Client: The target is bacterial peptide deformylase: MSKLALSIYGDKVLREKGEEVDDFGEKIRYFFDNMVETMIVEGGVGLAAPQVGVSRRIAVVNPEPENEKTLIRMANPRIIATSDETETMEEGCLSIPGIRGDVIRSRAIEVLYQDEEGKEYKLEAEGLLARIIQHEIDHLNGVLFIDHLSTAKKLLIKPKLRKLREGR

The starting binder is a nanobody: QVQLVESGGGLVRTGGSLRLSCAASGSISRNFVTKWYRQAPGLQREWIATIAASGKAYYASSVEGRFTGSRENEETVYLYLNNLEPEDTAVYYCEVIVTPFSRHYWGQGTQVTVSS

Backbone model:
Amino acid sequence: MSKLALSIYGDKVLREKGEEVDDFGEKIRYFFDNMVETMIVEGGVGLAAPQVGVSRRIAVVNPEPENEKTLIRMANPRIIATSDETETMEEGCLSIPGIRGDVIRSRAIEVLYQDEEGKEYKLEAEGLLARIIQHEIDHLNGVLFIDHLSTAKKLLIKPKLRKLREGR
Amino acid sequence: QVQLVESGGGLVRTGGSLRLSCAASGSISRNFVTKWYRQAPGLQREWIATIAASGKAYYASSVEGRFTGSRENEETVYLYLNNLEPEDTAVYYCEVIVTPFSRHYWGQGTQVTVSS
């Protein structure tokens, strides 16, 4: 298995909606393994397929990196419920280096997803896990965490974003 | 407040070995990842290795089999550079990523020069 190359802000794939997965098999299992390795090697707690140049509804999530018991492989994830309670937390993204900002998200969610074999699950998540899943599902819909920032913060980061895009 | 210091660089002959260290100070949880990069003059910075919090190491194909990473303790990670070639000449940087929040800290770099 090898580390996959990251897509960086400005790459078109980061704004695309990922294609549903219905072709479960060896190629999908192998891709999930490469995604997990890439997430670990990059030091992340989540990674979405668009971040490695693949416009598919695939994500890997792990709030405790390297703990196999907390690793979740998600195909076709869909949030079916969110709490009214929200929480503000600083986020960063492997695809938007050098930029961080406060993002308001639901504190708890219910999500439907399939694993790498296509088996279906319903997961109730809260706290950090809920935040990571919301962040990664956004990626699958072409939404970046910077889209959630305050108007003031968006203006402050605009020059940095322009520099990232121009380097593409 | 994590502060990083790389050390162990220097001048070595082709085929030689060096041990680089990345020492992190401050209050760090055991859940940090150390990434090694190198940058030769005029080239892009290249990822070469990741030493995960567990001590498991991952390598770029360019260095696999020659470089070995290990975690010494909660504050120090080593990168052993073996069978060095002139193409390995670069400034070597470590980056520490503290999870789950993915805060990134960088060292200043240590020069490695491999002579013919």
């Amino acid at each position: 298995m090898s580390k996959l190359a990251l897509s960086i802000y400005g790459d078109k794939v980061l704004r695309e909606k990922g294609e549903e997965v219905d072709d479960f098999g060896e190629k999908i299992r192998y891709f999930f393994d490469n995604m997990v390795e890439t997430m670990i090697v990059e030091g992340g707690v989540g990674l979405a397929a668009p971040q490695v140049g693949v416009s598919r509804r695939i994500a890997v999530v792990n709030p405790e990196p390297e703990n196999e018991k907390t690793l979740i492989r998600m195909a076709n994830p869909r949030i079916i419920a969110t709490s009214d309670e929200t929480e503000t937390m600083e986020e960063g993204c492997l695809s938007i280096p050098g930029i961080r900002g406060d993002v308001i998200r639901s504190r708890a969610i219910e999500v439907l997803y399939q694993d790498e074999e296509g088996k279906e699950y319903k997961l109730e998540a809260e706290g950090l896990l809920a935040r990571i899943i919301q962040h990664e599902i956004d990626h699958l819909n072409g939404v970046l965490f910077i889209d959630h920032l305050s108007t003031a913060k968006k203006l402050l980061i605009k020059p940095k974003l322009r520099k990232l895009r121009e380097g593409r | 407040q994590v502060q990083l210091v790389e050390s162990g660089g220097g001048l070595v002959r082709t085929g030689g070995s060096l041990r680089l260290s990345c020492a992190a100070s401050g209050s760090i949880s055991r859940n940090f990842v150390t990434k090694w990069y190198r940058q030769a003059p005029g080239l892009q910075r290249e990822w070469i290795a990741t030493i995960a919090a567990s001590g498991k190491a991952y390598y770029a194909s360019s260095v696999e089999g020659r470089f070995t990473g290990s975690r010494e303790n909660e504050e120090t990670v080593y990168l052993y550079l073996n069978n060095l070639e002139p193409e390995d000449t670069a400034v070597y940087y470590c980056e520490v990523i503290v999870t789950p929040f993915s805060r990134h800290y960088w060292g200043q770099g240590t020069q490695v020069t491999v002579s013919s």

How does it sit?

Consultant: The structures and binding outcomes here are predictions, with no experiments behind them. Numbering runs sequentially along each chain, not by an antibody scheme.

The binder's Trp47, Thr50 and Tyr58 gather around Val41 on a target helix, and its Lys35 forms a salt bridge with target Glu42. CDR2 hydrogen-bonds to target Glu66. In CDR3, Pro100 rests on target Leu128, the backbones of Phe101 and Ser102 bond to target Arg100, and Arg103 pairs with target Glu90.

Client: If we mutate the binder's Thr99 to Pro, Phe101 to Trp and Ser102 to Asn, do we lose affinity?

Consultant: Yes, predicted affinity falls sharply. Thr99 originally lies against target Val45 and Pro65, while the other two hold target Arg100. The mutant has no reliable placement, so contacts cannot identify the culprit.

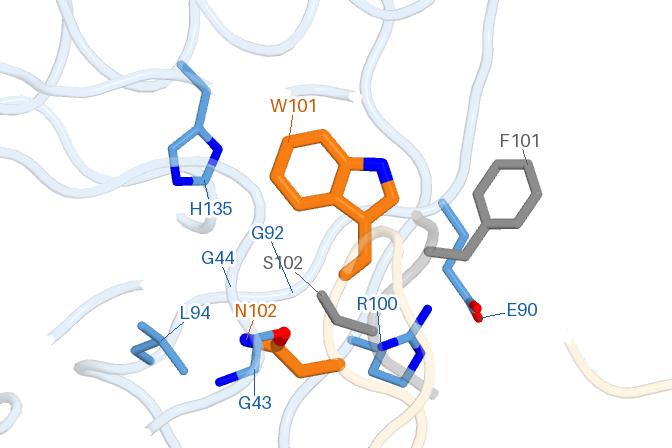
Phe101 to Trp and Ser102 to Asn near target Gly92, Leu94 and Arg100, with old side chains gray, new ones orange and target residues blue. Only one of the repeated predictions is pictured each time, with dashes for its possible hydrogen bonds; the discussion ignores those that don't recur across predictions.

Client: Give a verdict on Asn31 to Ser, Ala53 to Asn and Phe101 to Trp: tighter, looser or the same?

Consultant: Tighter, by prediction, so this becomes the baseline, the design we build on and compare against. Trp101 keeps the backbone bond to target Arg100 and adds packing against target Glu91, Gly92, Arg131, Ile132 and His135. Contacts at binder positions 31 and 53 are unchanged, so the larger ring plausibly supplies the gain, despite losses such as Ser102's bond to target Arg100.

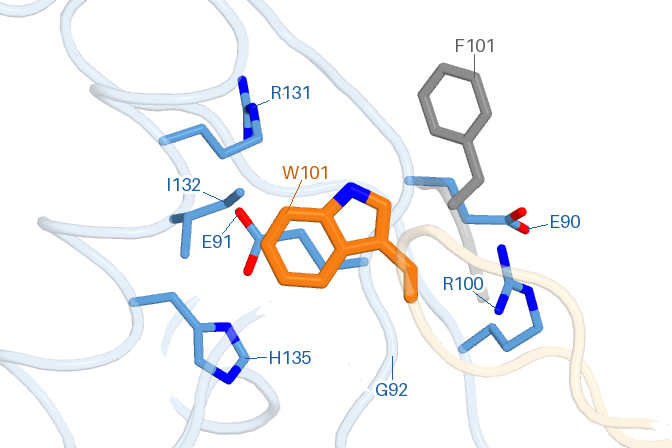
Phe101 to Trp among target Glu91, Gly92, Arg131, Ile132 and His135.

Client: Does Lys35 to Ser with Ala52 to Ser weaken or strengthen the association?

Consultant: It weakens the modelled association. Ser52 gains a hydrogen bond to target Glu66, but the salt bridge to target Glu42 disappears, as does Thr50's bond to the target's Val41 backbone. A short, neutral serine probably cannot replace lysine's reach and charge.

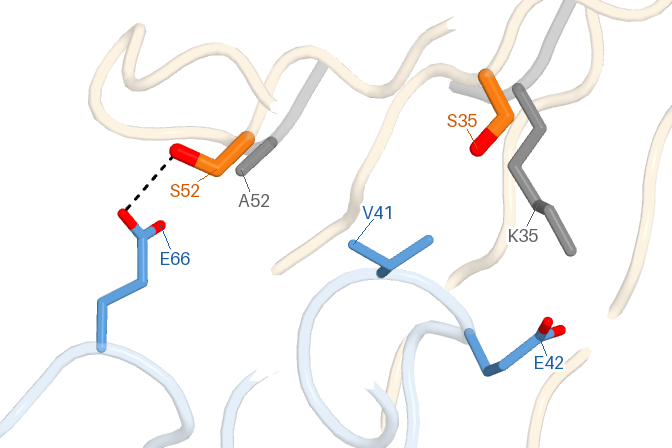
Lys35 to Ser and Ala52 to Ser beside target Val41, Glu42 and Glu66.

Client: Do we lose affinity with Asn53 to Ala and Ser102 to Asn?

Consultant: Yes, a large loss is predicted, with no dependable binding arrangement. In the baseline, Asn53's backbone bonds to target Glu66, and Ser102 grazes target Gly43, Leu94 and Arg100. Asn102 now features in two severe losses, suggesting little room there.

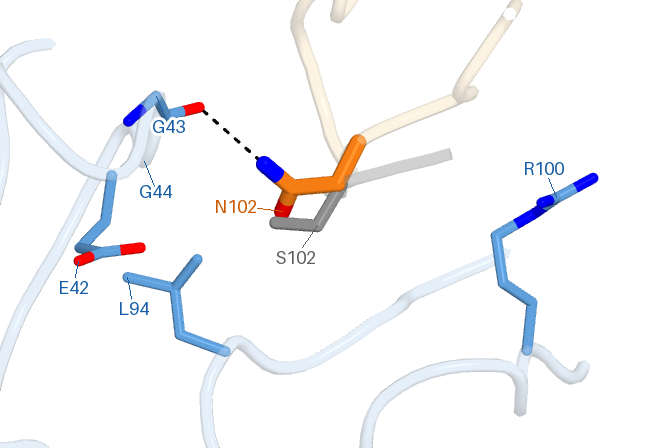
Ser102 to Asn near target Gly43, Leu94 and Arg100.

Client: What is the verdict on Val33 to Tyr and Arg103 to Glu: tighter, looser or the same?

Consultant: Looser, as computed. Tyr33 keeps valine's contact with target Gly43 and also reaches target Ile40, Pro65 and Glu66. Glu103, however, gives up the salt bridge to target Glu90 and finds no steady partner, which may outweigh the extra packing.

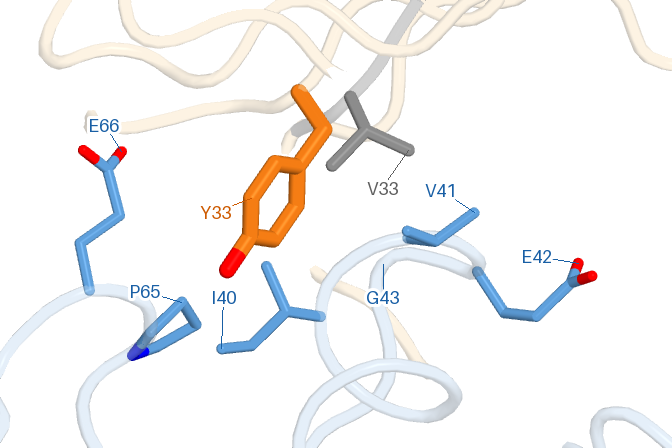
Val33 to Tyr beside target Ile40, Gly43, Pro65 and Glu66.

Client: Do Val33 to Thr, Asn53 to Ala and Ser102 to Ala weaken or strengthen binding?

Consultant: They weaken predicted binding. Thr33 still meets target Gly43, while Ala102 only brushes target Arg100. Binder positions 53 and 54 lose their hydrogen bonds to target Glu66, and Ala53's packing and a new bond from Ser31 apparently do not compensate.

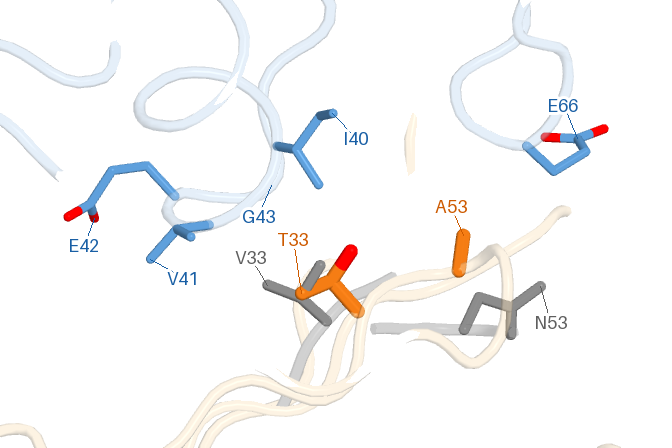
Val33 to Thr and Asn53 to Ala near target Gly43 and Glu66.

Client: If we change Asn53 to Val, Ser54 to Asn and Arg103 to Glu, does affinity drop?

Consultant: Yes, computed affinity drops. The mutated CDR2 residues leave target Glu66 for Ile40, and binder Trp47 loses target Lys3 and Val41. Glu103 pairs with target Arg100 but sits near target Glu90, a like charge. Both the shift and the repulsion may contribute.

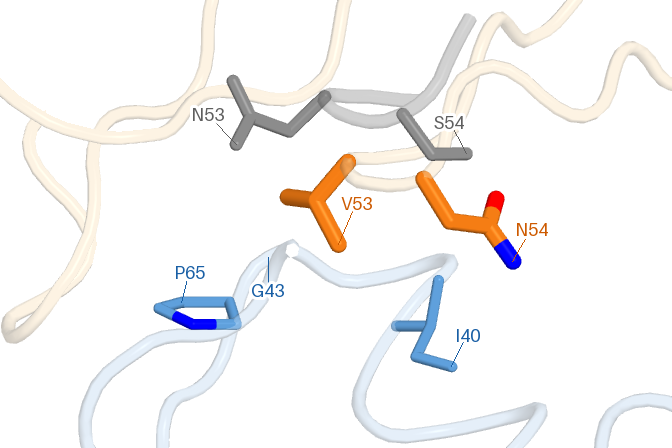
Asn53 to Val and Ser54 to Asn near target Ile40 and Pro65, with the old binder laid onto the new pose.

Client: Tighter, looser or the same for Thr50 to Phe, Trp101 to Asn and Ser102 to Tyr?

Consultant: Far looser in the prediction, with no convincing fit. Asparagine is unlikely to reproduce Trp101's broad packing, and rings may crowd the places where Thr50 meets target Val41 and Ser102 skims target Gly43. These effects cannot be separated.

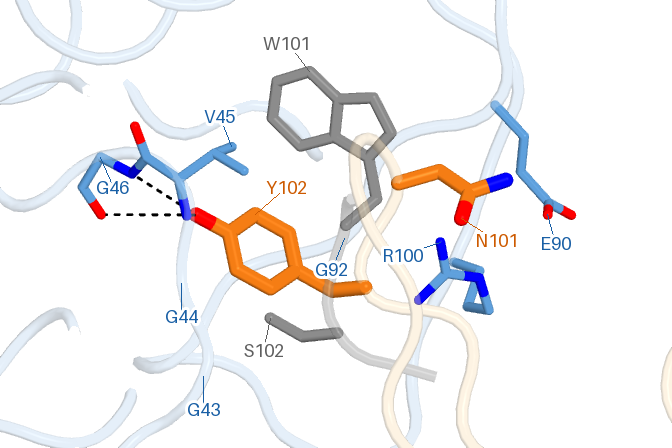
Trp101 to Asn and Ser102 to Tyr near target Gly43, Gly92 and Arg100.

Client: Do Val33 to Thr, Thr99 to Pro and Arg103 to Glu strengthen or weaken the association?

Consultant: They are expected to weaken it. Thr33 retains target Gly43, but Pro99 only grazes target Val45, where threonine lies snugly. Glu103 stays against target Arg100 without the bridge to target Glu90, again a likely cost.

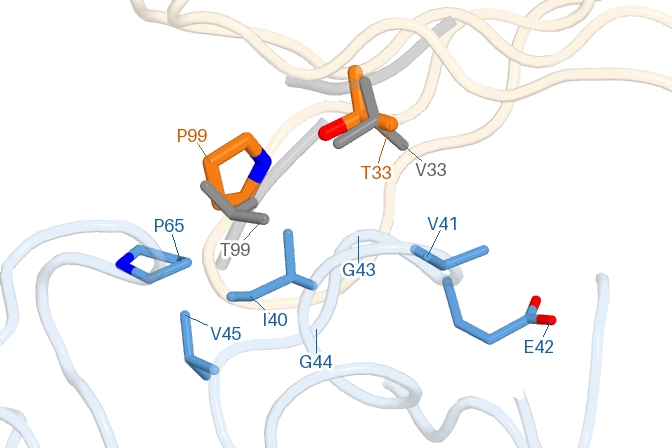
Val33 to Thr and Thr99 to Pro near target Gly43, Val45 and Pro65.

Client: Do we lose affinity with Thr50 to Ala, Asn53 to Ala, Ala57 to Pro and Thr99 to Pro?

Consultant: No, we gain predicted affinity, and this becomes the baseline. Ala53 settles against target Pro65 and Glu66, and position 99 moves from target Gly43 and Val45 to Pro65. Yet hydrogen bonds to target Val41 and Glu66 vanish, and Pro57 has no steady contact. Nonpolar packing or stiffening by proline may help, but the contacts explain this only partly.

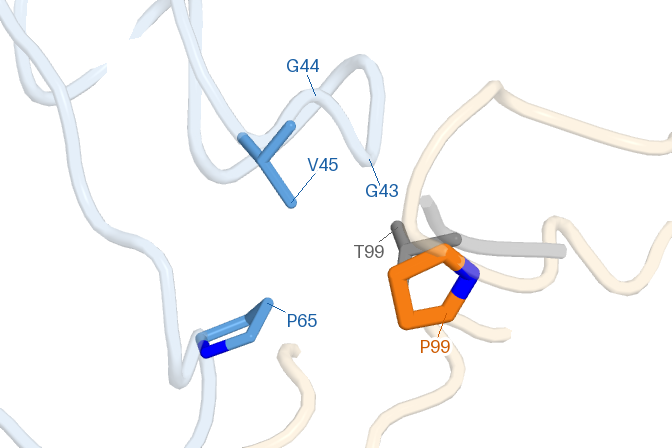
Thr99 to Pro beside target Gly43, Val45 and Pro65.

Client: Your verdict on Ser54 to Pro and Arg103 to Glu?

Consultant: Looser, as modelled. Pro54 makes firmer contact with target Glu66, and position 103 switches its salt bridge from target Glu90 to Arg100. Meanwhile, binder Pro100 loses target Leu128, and Trp101 loses target Ile132 and its bond to target Arg100. The charge reversal seems to unsettle CDR3.

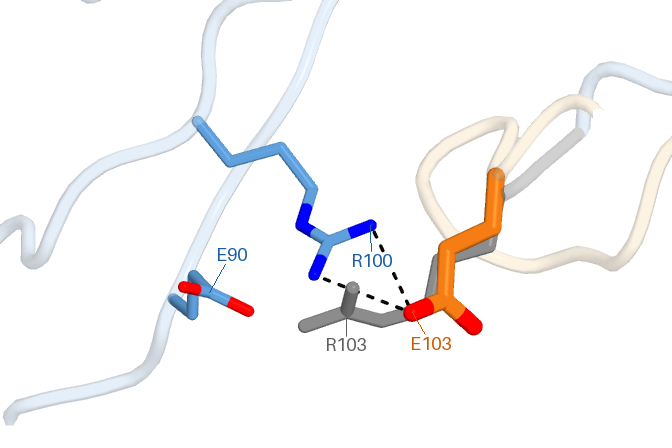
Arg103 to Glu with target Glu90 and Arg100.

Client: Does Ala53 to Phe with Pro100 to Arg weaken or strengthen binding?

Consultant: It greatly weakens predicted binding. Phe53 keeps target Glu66 but loses Pro65. The new arginine merely brushes target Val45 and Leu128, and Trp101's backbone bond to target Arg100 goes. That nonpolar patch probably suits compact proline better than a long, charged chain.

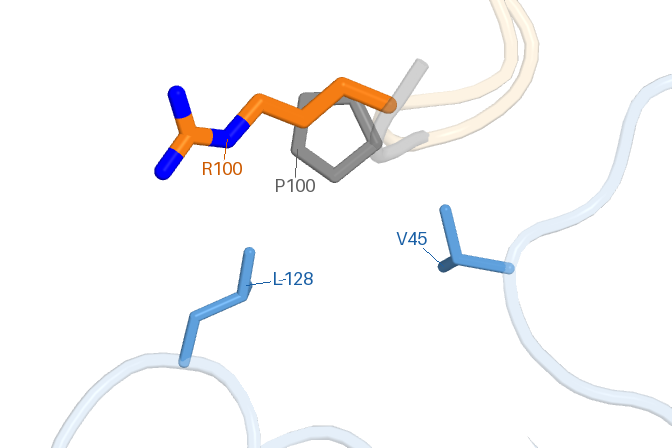
Binder Pro100 to Arg beside target Val45 and Leu128.

Client: Do Tyr58 to Thr, Ile97 to Leu, Pro100 to Val and Ser102 to Asp cost us affinity?

Consultant: Yes, computed affinity falls steeply, and no trustworthy pose emerges. In the baseline, Tyr58 covers target Glu37, Ile40 and Val41, a span threonine is unlikely to match. The other mutations alter residues facing target Gly43, Val45 and Leu128, so blame remains uncertain.

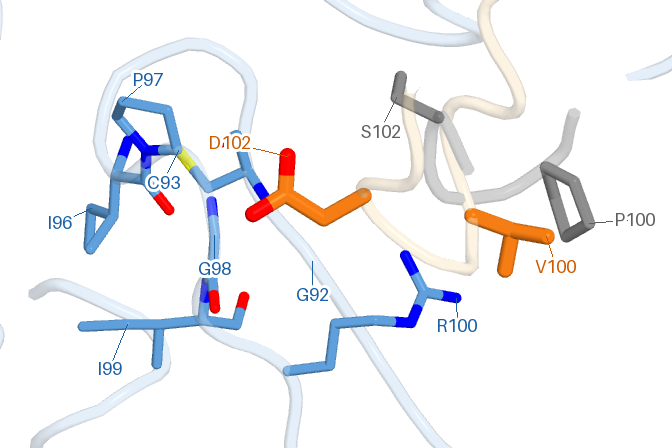
Pro100 to Val and Ser102 to Asp, laid onto the earlier pose, near target Gly92, Cys93 and Arg100.

Client: Ile97 to Tyr and Trp101 to Phe: tighter, looser or the same?

Consultant: Much looser by prediction, without a settled pose. The baseline's Trp101 packs widely and also hydrogen-bonds to the target's Glu90 backbone. Phenylalanine is smaller and has no ring NH to donate a bond. Tyrosine may also be too bulky where Ile97 meets target Gly43.

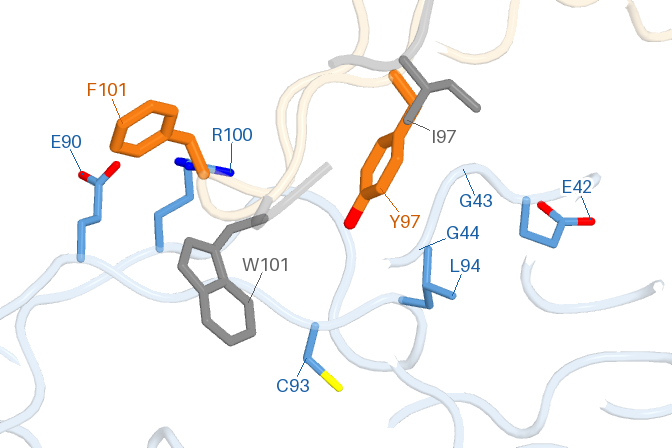
Ile97 to Tyr and Trp101 to Phe, laid onto the earlier pose, near target Gly43, Glu90 and Arg100.

Client: Does Ala50 to Tyr with Ser54 to Thr strengthen or weaken the association?

Consultant: It severely weakens the modelled association, leaving the placement uncertain. Beforehand, Ala50 lightly touches target Val41, and Ser54 target Glu66. Both aromatic replacements at position 50 accompany large losses, suggesting limited space against the helix.

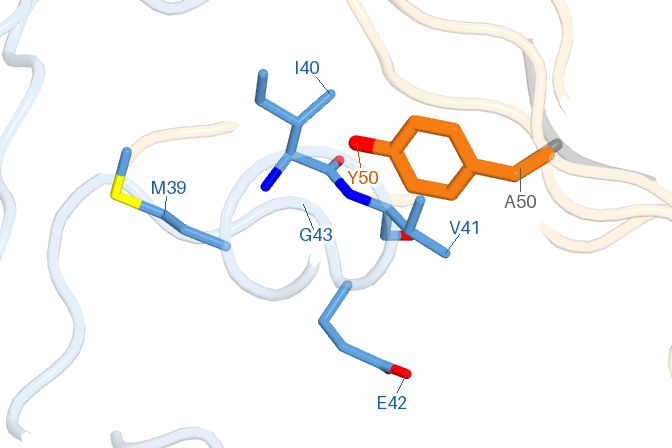
Ala50 to Tyr, laid onto the earlier pose, near target Ile40, Val41 and Glu42.

Client: If we mutate Ser29 to Gly and Ile97 to Val, do we lose affinity?

Consultant: No, predicted affinity rises, and both join the baseline. Position 29 has no steady target contact before or after, and Val97 meets target Gly43 as isoleucine does. A smaller side chain might fit more easily, but the contacts do not explain the gain.

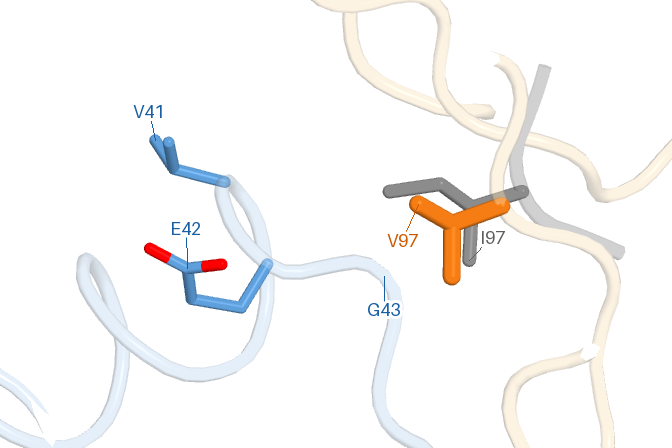
Ile97 to Val beside target Val41, Glu42 and Gly43.

Client: What is the verdict on Ser31 to Asn, Tyr58 to Asn and Ser102 to Thr?

Consultant: Far looser, as computed, with no credible pose. In this baseline Ser31 touches target Pro65 and bonds to target Glu66, while Tyr58 covers the helix. Disturbing either could hurt, as could an extra methyl group at position 102.

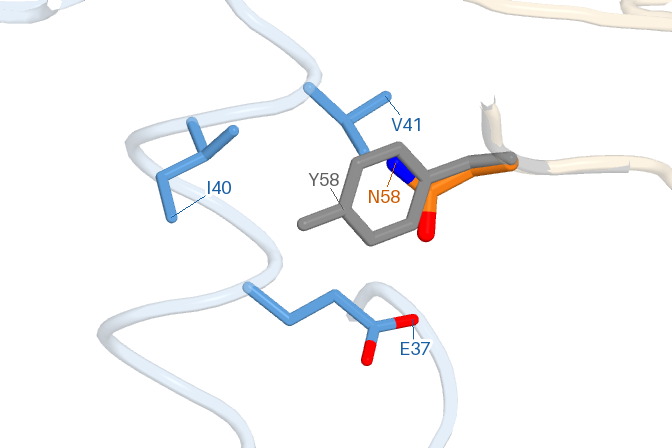
Tyr58 to Asn, laid onto the earlier pose, near target Glu37, Ile40 and Val41.

Client: Do Phe32 to Tyr and His104 to Ser weaken or strengthen binding?

Consultant: They strengthen predicted binding, and both are kept. Neither original residue has a steady target contact. Tyr32 still has none, and Ser104 just grazes target Arg100. Ser102 gains a hydrogen bond to the target's Gly43 backbone, so the benefit may be indirect.

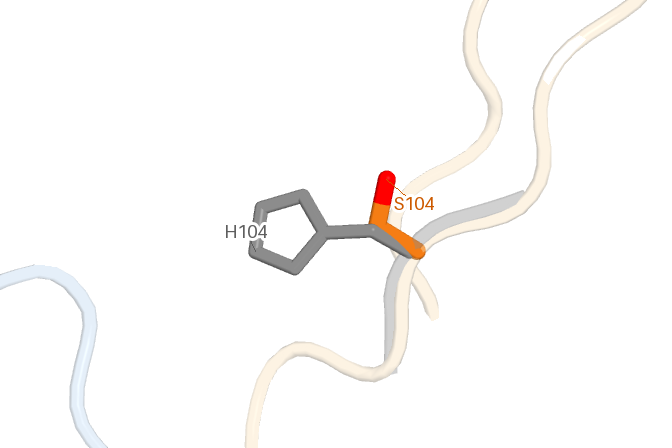
His104 to Ser, with no target residue close enough to be drawn.

Client: Which design is best overall?

Consultant: That last mutant, which has a confidently modelled interface and is predicted to bind far better than the start: QVQLVESGGGLVRTGGSLRLSCAASGSIGRSYVTKWYRQAPGLQREWIAAIAASGKPYYASSVEGRFTGSRENEETVYLYLNNLEPEDTAVYYCEVVVPPWSRSYWGQGTQVTVSS

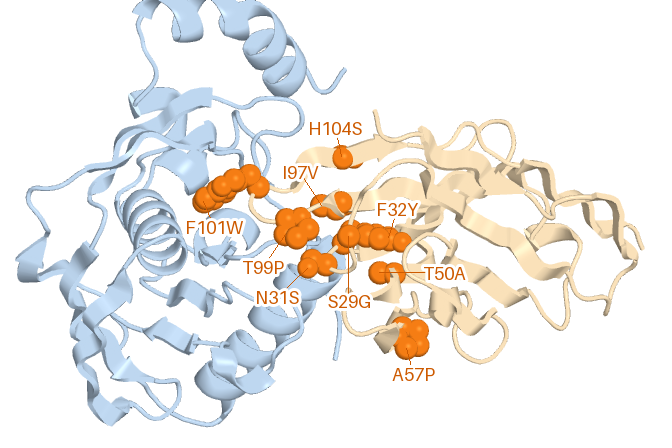
The final complex, with the target pale blue, the binder pale orange and side chains that differ from the start as orange spheres.

Client: What does this target want from a binder?

Consultant: The predictions favor a CDR3 with tryptophan at 101, spread against target Glu91, Gly92, Arg131, Ile132 and His135. Around it, they favor proline at 100 on target Val45 and Leu128, a small serine at 102 bonding to target Gly43 and Arg100, and arginine at 103 paired with target Glu90.

Along the target helix, they favor the binder's positive Lys35 opposite Glu42 and its aromatic Trp47 and Tyr58 around Val41. Compact binder residues complete the fit: Ala50 on target Val41, Val33 and Val97 on target Gly43, and Ala53 and Pro99 on target Pro65.

They disfavor glutamate at binder position 103, residues larger than serine at 102, aromatic rings at 50 or 97, and shrinking Lys35, Tyr58 or Trp101. Extra contacts alone do not ensure a predicted gain. Since every mutant combines mutations, each of these preferences remains an inference.